Antibody changes against a Pseudomonas DUF551 domain-containing protein

Target, the DUF551 domain-containing protein: MSQWIKCSDRLPGDELDGMMVIVAVQHCRRGLIAEADIWRKGKRKGSFDFWSKATHWQPLPAPPDADELEQQAQHQGKAVKP

Starting Fv, with heavy (HC) and light (LC) chains each numbered sequentially: VH: QVQLQESGPGLVKPSETLSLTCTVSGFLSIEYSYHWVRQAPGKGLEWLGVILVDGAAKYNTPFTSRLTISVDTSKNQFSLKLSSVTAADTAVYYCARSYEKAIDHWGQGTLVTVSS VL: EIVLTQSPDFQSVTPKEKVTITCRASQSVDDFLHWYQQKPDQSPKLLIKHATTLVSGIPSRFSGSGSGTDFTLTINSLEAEDAATYYCQQTDSDVWTFGQGTKLEIK

Backbone model:
Amino acid sequence: MSQWIKCSDRLPGDELDGMMVIVAVQHCRRGLIAEADIWRKGKRKGSFDFWSKATHWQPLPAPPDADELEQQAQHQGKAVKP
Amino acid sequence: QVQLQESGPGLVKPSETLSLTCTVSGFLSIEYSYHWVRQAPGKGLEWLGVILVDGAAKYNTPFTSRLTISVDTSKNQFSLKLSSVTAADTAVYYCARSYEKAIDHWGQGTLVTVSS
Amino acid sequence: EIVLTQSPDFQSVTPKEKVTITCRASQSVDDFLHWYQQKPDQSPKLLIKHATTLVSGIPSRFSGSGSGTDFTLTINSLEAEDAATYYCQQTDSDVWTFGQGTKLEIK
């Protein structure tokens, strides 16, 4: 289960520099939305690349695991290998 | 060497919608953000808003109800619509491109006059 | 809203002299502060990005310094073509703002 992290509590660490995260933003027209954005560590402080006023963030979810992909291949009747 | 060119009517009647288009040479890219900035005669620069090629947009606070910025990647264009205009909206309107949060290219600007 | 206050509003300057323009932010903008030059009837042109980085093609007599809330644009030896209005801009928030401008004239 994904959990939102308040930006006021902690921001992404330097290990996430240049990486996508999910941010929560109060949009002036769309209300509260979730968007992808890039974290930049910067010289002195980190920031999100587009949504500077994001209030919460979370890491991207892990991709589907191998068991889920194998179940999909079995349902389609093929074993798939690139 | 990117070039931005504003186009649209130079005269708009009060209460109507001001509509401008910016054409960008080459193609629109996710690396950049695309902005509208205006300057009333004899006044300073006022940032209006920004759009990304995926349609994500942000607007300056006074304009959140009247301003819409849109993008058409197939035409290499982004556009401004400002509704319910008054004489206070008379200004030179610039389109601009930003890289890493600094505006590195500006259009030539187009004067829009709001008058009956 | 982050307010940028420039000083002075206007300055008349002798060629070859050093000119200093300041920009103070109402809250920290880290190094997301940029300087533009606008000559009469022309579009603005980026001079300095991220407080201190001189843009390619801009003469080396221009330099920028500062971080946080206090920033300075310096022209080491003013030339006649430097007569213009100069603006600072912050981009550390979702609403970008410009300073009110500083007009330089040549004596």
């Amino acid at each position: 289960m994904s959990q939102w992290i308040k930006c006021s509590d902690r921001l992404p660490g330097d290990e996430l520099d240049g990486m996508m995260v999910i941010v929560a933003v109060q949009h002036c027209r769309r209300g509260l939305i979730a968007e992808a954005d890039i974290w930049r560590k910067g010289k002195r402080k980190g920031s999100f690349d587009f949504w500077s006023k994001a209030t919460h963030w979370q890491p991207l979810p892990a991709p589907p695991d191998a068991d889920e992909l194998e179940q999909q291949a079995q349902h389609q009747g093929k074993a798939v290998k690139p | 060497q990117v070039q931005l060119q504003e186009s649209g009517p130079g005269l708009v009647k009060p209460s109507e919608t001001l509509s401008l288009t910016c054409t960008v040479s080459g193609f629109l890219s996710i690396e950049y953000s695309y902005h509208w900035v205006r300057q009333a005669p004899g006044k300073g620069l006022e940032w209006l808003g920004v759009i990304l090629v995926d349609g994500a947009a942000k607007y300056n606070t006074p304009f959140t109800s009247r301003l819409t910025i849109s993008v058409d990647t197939s035409k290499n264009q982004f556009s401004l619509k400002l509704s319910s205009v008054t004489a206070a909206d008379t200004a030179v309107y610039y389109c601009a491109r930003s890289y890493e949060k600094a505006i590195d290219h500006w259009g030539q600007g187009t004067l829009v006059t709001v008058s009956s | 809203e982050i307010v940028l206050t420039q000083s002075p509003d206007f300055q008349s300057v002798t060629p070859k002299e050093k000119v200093t323009i300041t920009c103070r932010a109402s809250q920290s903008v880290d190094d997301f502060l940029h300087w533009y030059q606008q000559k009469p009837d022309q579009s603005p042109k980026l001079l300095i990005k991220h407080a201190t980085t001189l843009v390619s093609g801009i003469p080396s007599r221009f330099s920028g310094s500062g971080s946080g809330t206090d920033f300075t644009l310096t022209i080491n030896s003013l030339e006649a073509e430097d007569a213009a209005t100069y603006y600072c801009q912050q981009t550390d928030s979702d609403v970008w703002t410009f300073g009110q401008g500083t007009k330089l004239e040549i004596k």

All structures and binding outcomes here come from computer prediction, not from measurement.

1. Problem: Is the antibody a worse binder after HC Lys58Val and HC Lys101Asp? Solution: Yes, it is predicted to bind worse, so the starting design remains the current lead. HC Lys58 hydrogen-bonds to the backbone of target Phe50 and lies against Phe50 and Trp51, while HC Lys101 bonds to the backbone of target Phe48 and touches Asp49. The mutant cannot be placed reliably on the target. Neither new side chain can donate those bonds, which may explain the loss.

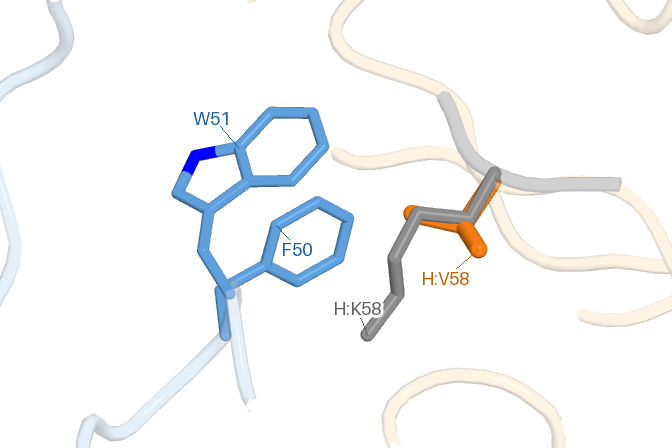
HC Lys58Val, overlaid on the earlier pose near target Phe50 and Trp51, with the old side chain gray, the new one orange and target residues blue. Each close-up shows one of several predicted models, with close polar atoms joined by dashes; some don't hold up in repeat predictions, and the text doesn't count them.

2. Problem: If HC Tyr59Leu and LC Asp31Glu were the only differences from the current lead, would binding remain the same? Solution: Yes, predicted binding is about the same, and neither change is kept. HC Leu59 loses the tyrosine's contact with target Arg29, while the longer LC Glu31 reaches target Lys43 and bonds to its backbone. Elsewhere, HC Glu100 gains a salt bridge to target Arg40. Gains and losses may cancel.

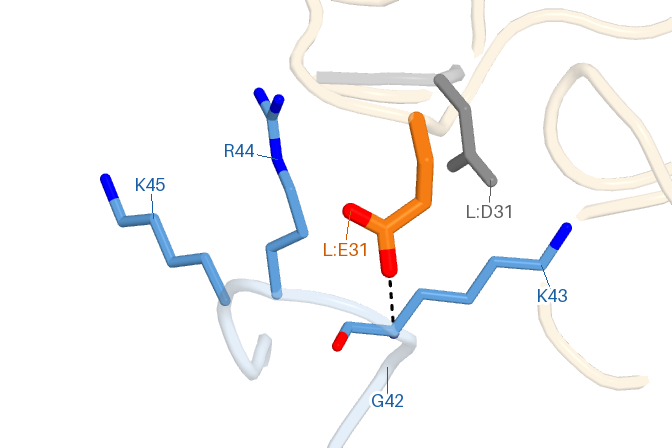
LC Asp31Glu beside target Lys43, Arg44 and Lys45.

3. Problem: Do HC Lys58Ile and HC Tyr59Gln make the antibody stickier? Solution: No, it is predicted to be less sticky, and both are discarded. The original CDR-H2 residues rest against target Phe50, Trp51 and Arg29, but the mutant yields no dependable complex to inspect. Both mutants lacking HC Lys58 fare worse, suggesting that the lysine matters, although neither isolates it.

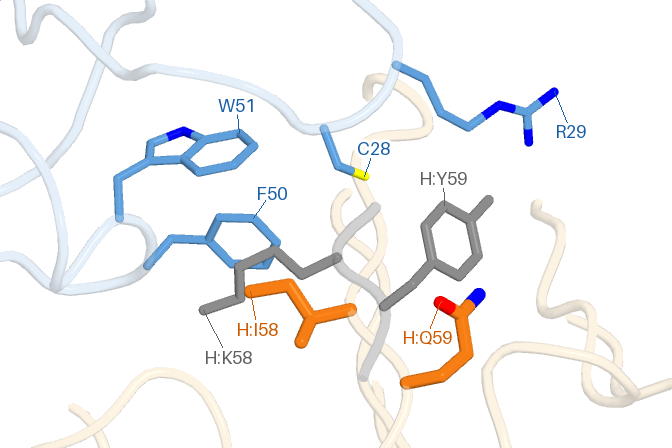
HC Lys58Ile and HC Tyr59Gln with target Cys28, Arg29, Phe50 and Trp51.

4. Problem: Would passing over HC Tyr59Trp with LC Asp30Gln mean missing a better binder? Solution: No, modelled binding is about equal, so the current lead stands. The larger ring extends from target Arg29 onto His27 and Cys28, whereas LC Gln30 keeps little of the aspartate's contact with target Lys45. The broader aromatic contact brings no net benefit in this pairing.

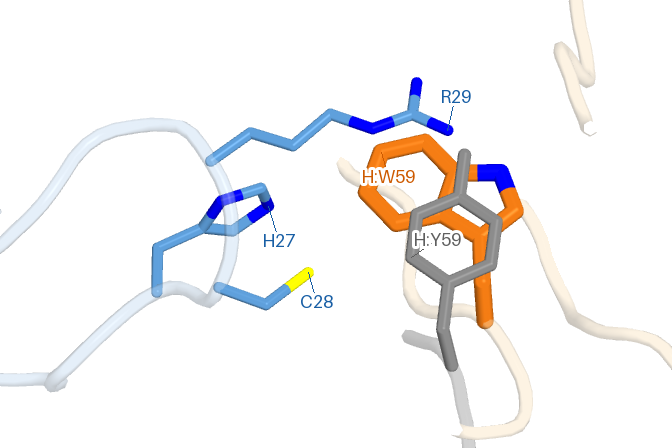
HC Tyr59Trp beside target His27, Cys28 and Arg29.

5. Problem: Do LC Phe32His and LC Asp92Glu weaken or strengthen the grip on the target? Solution: Neither; the computed grip is essentially unchanged, and the pair is set aside. LC Phe32 only grazes target Ser47, and histidine finds no lasting contact. Either acid at LC position 92 merely brushes target Ser52. Such marginal contacts probably leave little to lose.

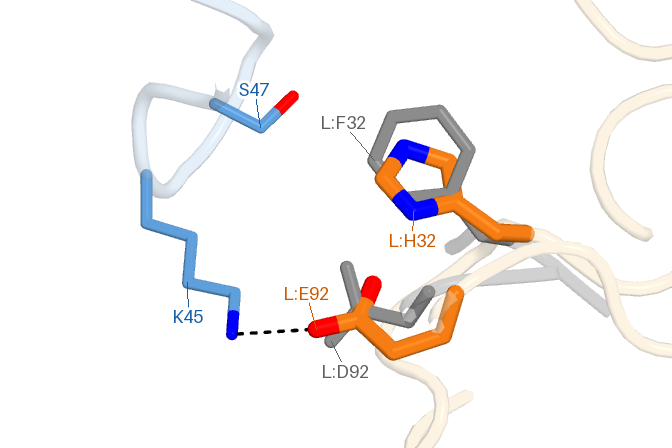
LC Asp92Glu and LC Phe32His with target Lys45 and Ser47.

6. Problem: Are HC Lys101Arg and LC Asp94Asn bad news for binding? Solution: No, predicted binding rises, and this mutant becomes the current lead. In CDR-H3, arginine keeps the lysine's bond to the backbone of target Phe48 and adds bonds to the Asp49 backbone and to Ser52. Its guanidinium group offers several donors, which plausibly suits this loop. LC Asn94 retains target Ser52 but gives up Trp51 and Lys53. The two changes arrive together, so neither earns sole credit.

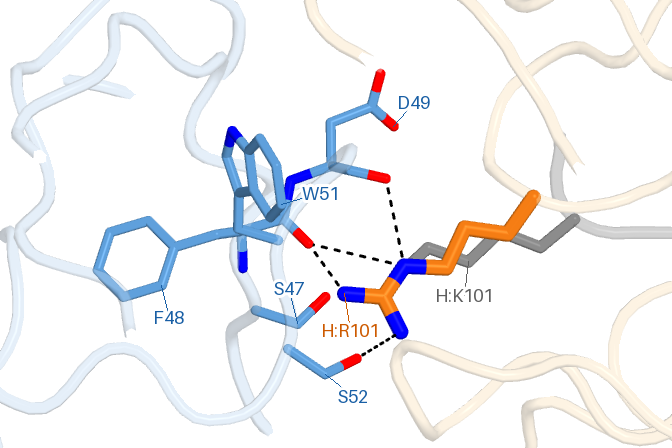
HC Lys101Arg with target Ser47, Phe48, Asp49, Trp51 and Ser52.

7. Problem: Is the antibody a worse binder than the current lead after HC Ala57Tyr and LC Asp92Asn? Solution: Yes, it is expected to bind worse, and neither change stays. In the current lead, HC Ala57 and LC Asp92 use their own backbones to bond to target His27 and Ser52, respectively. The mutant has no trustworthy bound arrangement, so crowding by the bulky tyrosine is only a guess.

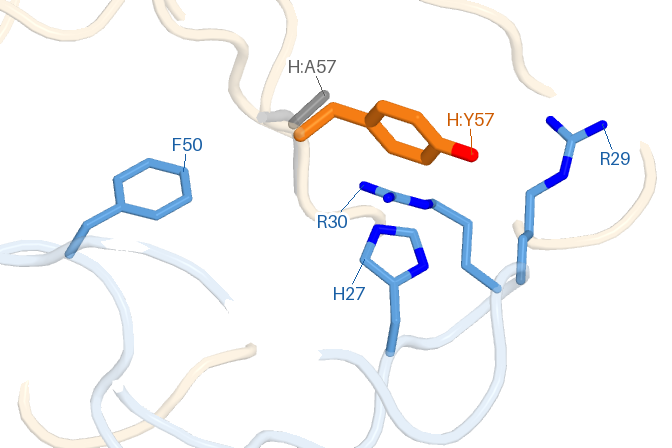
HC Ala57Tyr near target His27, Arg29, Arg30 and Phe50.

8. Problem: If HC Glu31Pro and HC Leu52Arg were the only differences from the current lead, would binding remain the same? Solution: No, it is predicted to increase, and both are carried forward. HC Arg52 preserves the leucine's packing against target Phe50 while adding a salt bridge to Asp37 and a bond to the Ala36 backbone. HC position 31 touches the target only lightly before and after. A positive charge beside this acidic strand is the likelier explanation, though the proline may contribute.

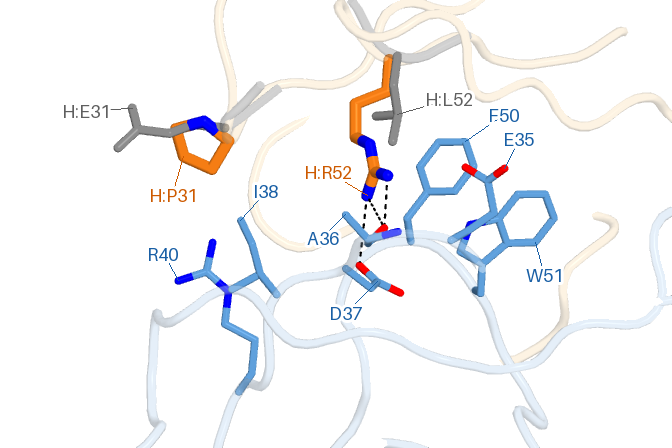
HC Leu52Arg and HC Glu31Pro with target Glu35, Ala36, Asp37, Arg40 and Phe50.

9. Problem: Does HC Asp54Phe make the antibody stickier? Solution: Yes, it is modelled as stickier and becomes the current lead. The aspartate sits near target Glu35, a like charge, whereas phenylalanine settles against target Met20 and Ala36. HC Arg52 also gains a salt bridge to Glu35. Relief of repulsion and new nonpolar packing probably outweigh the loss of LC salt bridges to target Lys45 and Lys53.

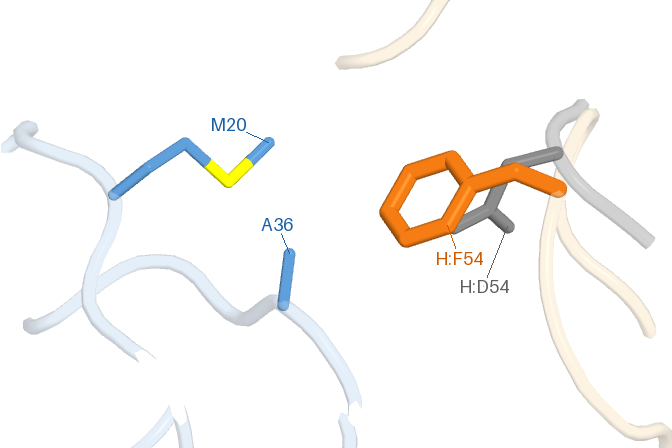
HC Asp54Phe beside target Met20 and Ala36.

10. Problem: Would passing over LC Asp30Pro mean missing a better binder? Solution: No, predicted binding declines, and the change is dropped. Aspartate just skims target Lys45, and proline just skims Arg44, so the contacts do not explain the result. Proline's rigid backbone may disturb CDR-L1.

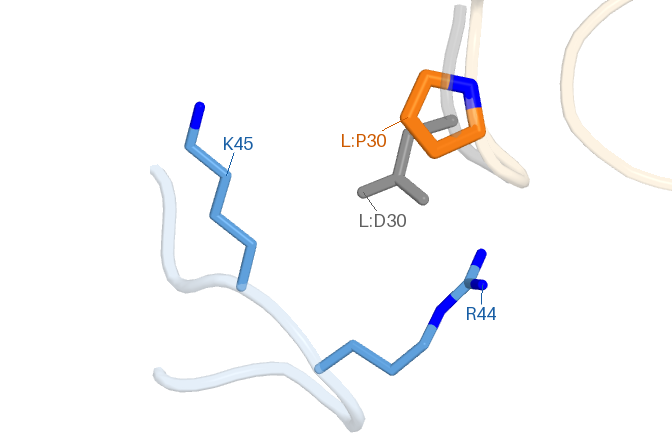
LC Asp30Pro near target Arg44 and Lys45.

11. Problem: Do HC Ala57Thr and LC Asn94Asp weaken or strengthen the grip? Solution: They weaken the predicted grip greatly, and both are rejected. The restored LC Asp94 bonds to target Ser52 and touches Trp51. However, HC Thr57 loses the backbone bond to target His27, and HC Phe54 leaves target Met20 and Ala36. Branched threonine may displace CDR-H2. A need for a small residue here would also fit mutant 7, but both cases include an LC change.

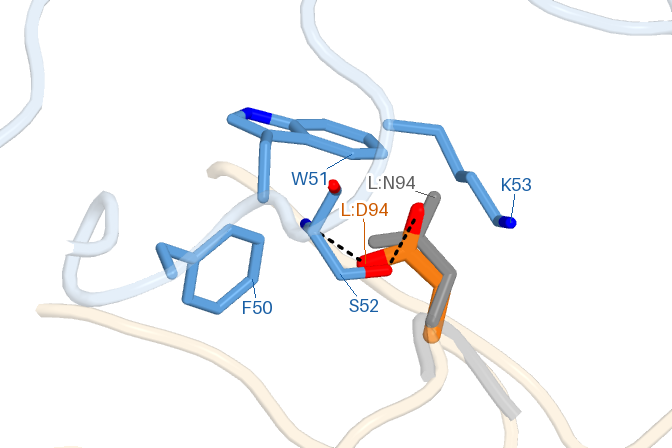
LC Asn94Asp with target Phe50, Trp51, Ser52 and Lys53.

12. Problem: Is LC Asp30Glu bad news for binding? Solution: No, the prediction is neutral, and the current lead stays. The longer acid turns a glancing contact with target Lys45 into a salt bridge. Ion pairs must compete with water, which may be why this one adds no clear benefit.

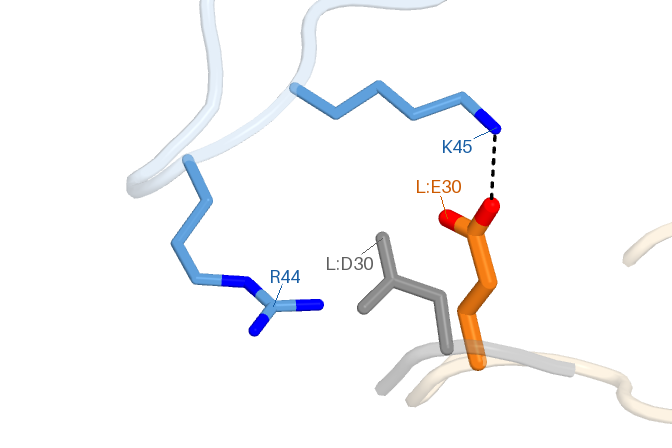
LC Asp30Glu near target Arg44 and Lys45.

13. Problem: Is the antibody a worse binder than the current lead after HC Lys58Arg and HC Arg101Gly? Solution: Yes, computed binding is far worse, and neither is kept. HC Arg58 reproduces the lysine's contacts with target Phe50 and Trp51, but HC Gly101 loses the bonds to the backbone of target Phe48 and Asp49. That loss is the more likely cause, although neither change is tested alone.

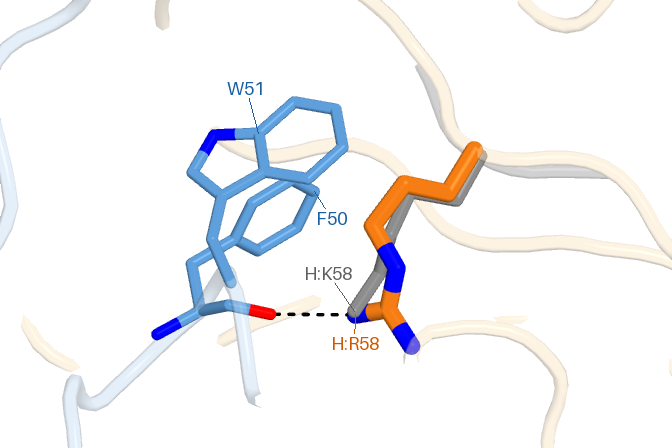
HC Lys58Arg beside target Phe50 and Trp51.

14. Problem: If HC Glu100Arg were the only difference from the current lead, would binding remain the same? Solution: Yes, it is predicted to remain about the same, and glutamate is retained. The salt bridge to target Arg40 gives way to neighbouring like charges, yet both side chains lie against that residue. Packing appears to matter more than the sign of the charge here.

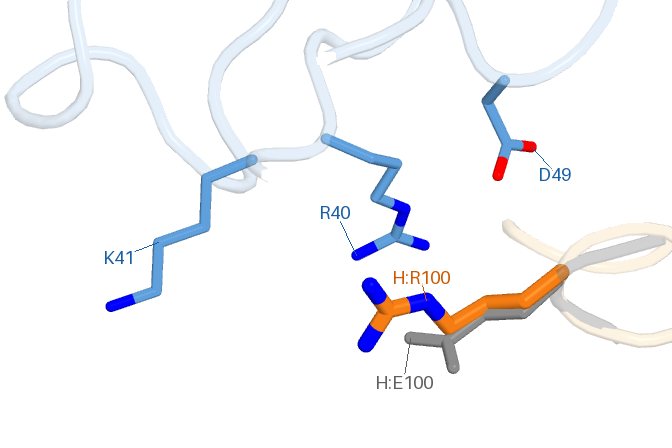
HC Glu100Arg with target Arg40, Lys41 and Asp49.

15. Problem: Does HC Glu100Ala make the antibody stickier? Solution: No, it is predicted to be far less sticky, and the change is discarded. Alanine still touches target Arg40 but forms no salt bridge, and LC Asn94 loses its packing against target Ser52. Since arginine is tolerated at this position, the missing bridge alone is an unlikely cause. A long polar side chain may provide coverage or loop support that alanine cannot.

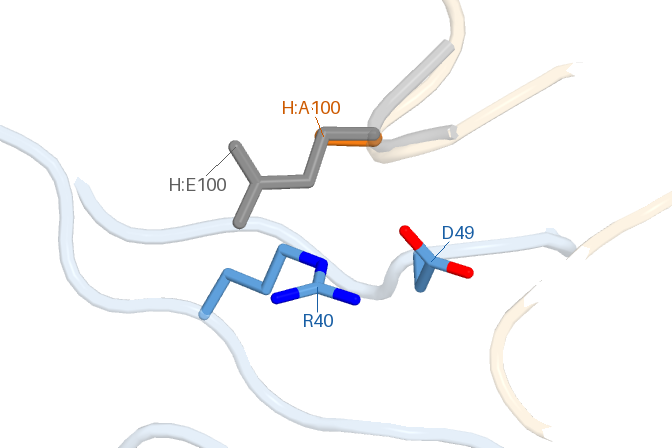
HC Glu100Ala with target Arg40 and Asp49.

The best design overall is mutant 9, which is predicted to bind far better than the start and has a confidently modelled interface. It carries HC Glu31Pro, Leu52Arg, Asp54Phe and Lys101Arg, together with LC Asp94Asn.

Final sequence: VH: QVQLQESGPGLVKPSETLSLTCTVSGFLSIPYSYHWVRQAPGKGLEWLGVIRVFGAAKYNTPFTSRLTISVDTSKNQFSLKLSSVTAADTAVYYCARSYERAIDHWGQGTLVTVSS VL: EIVLTQSPDFQSVTPKEKVTITCRASQSVDDFLHWYQQKPDQSPKLLIKHATTLVSGIPSRFSGSGSGTDFTLTINSLEAEDAATYYCQQTDSNVWTFGQGTKLEIK

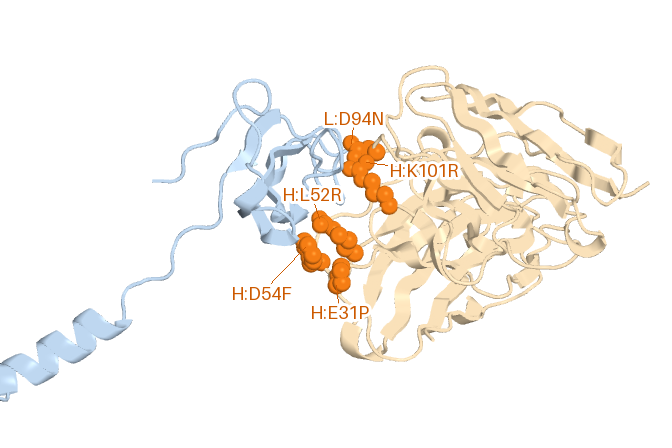
The final complex, with the target pale blue, the antibody pale orange and side chains that differ from the start as orange spheres.

Against this target, the predictions favor an interface carried mainly by CDR-H2 and CDR-H3. In CDR-H2, they favor HC Arg52 facing target Glu35 and Asp37, and a hydrophobic ring at HC position 54 against target Met20 and Ala36. HC Val50, Arg52 and a long hydrogen-bond donor such as Lys58 gather around target Phe50. In CDR-H3, they favor a long polar side chain at HC position 100 against target Arg40, and HC Arg101 bonding to the backbone of target Phe48 and Asp49. LC Asn94 contacts target Ser52, while added contacts from CDR-L1 bring no clear gain.

The predictions argue against an acid at HC position 54, alanine at HC position 100 and proline at LC position 30. Less certainly, because the evidence comes from paired changes, they also discourage enlarging HC Ala57, placing branched hydrophobic residues at HC position 58, and putting glycine or aspartate at HC position 101.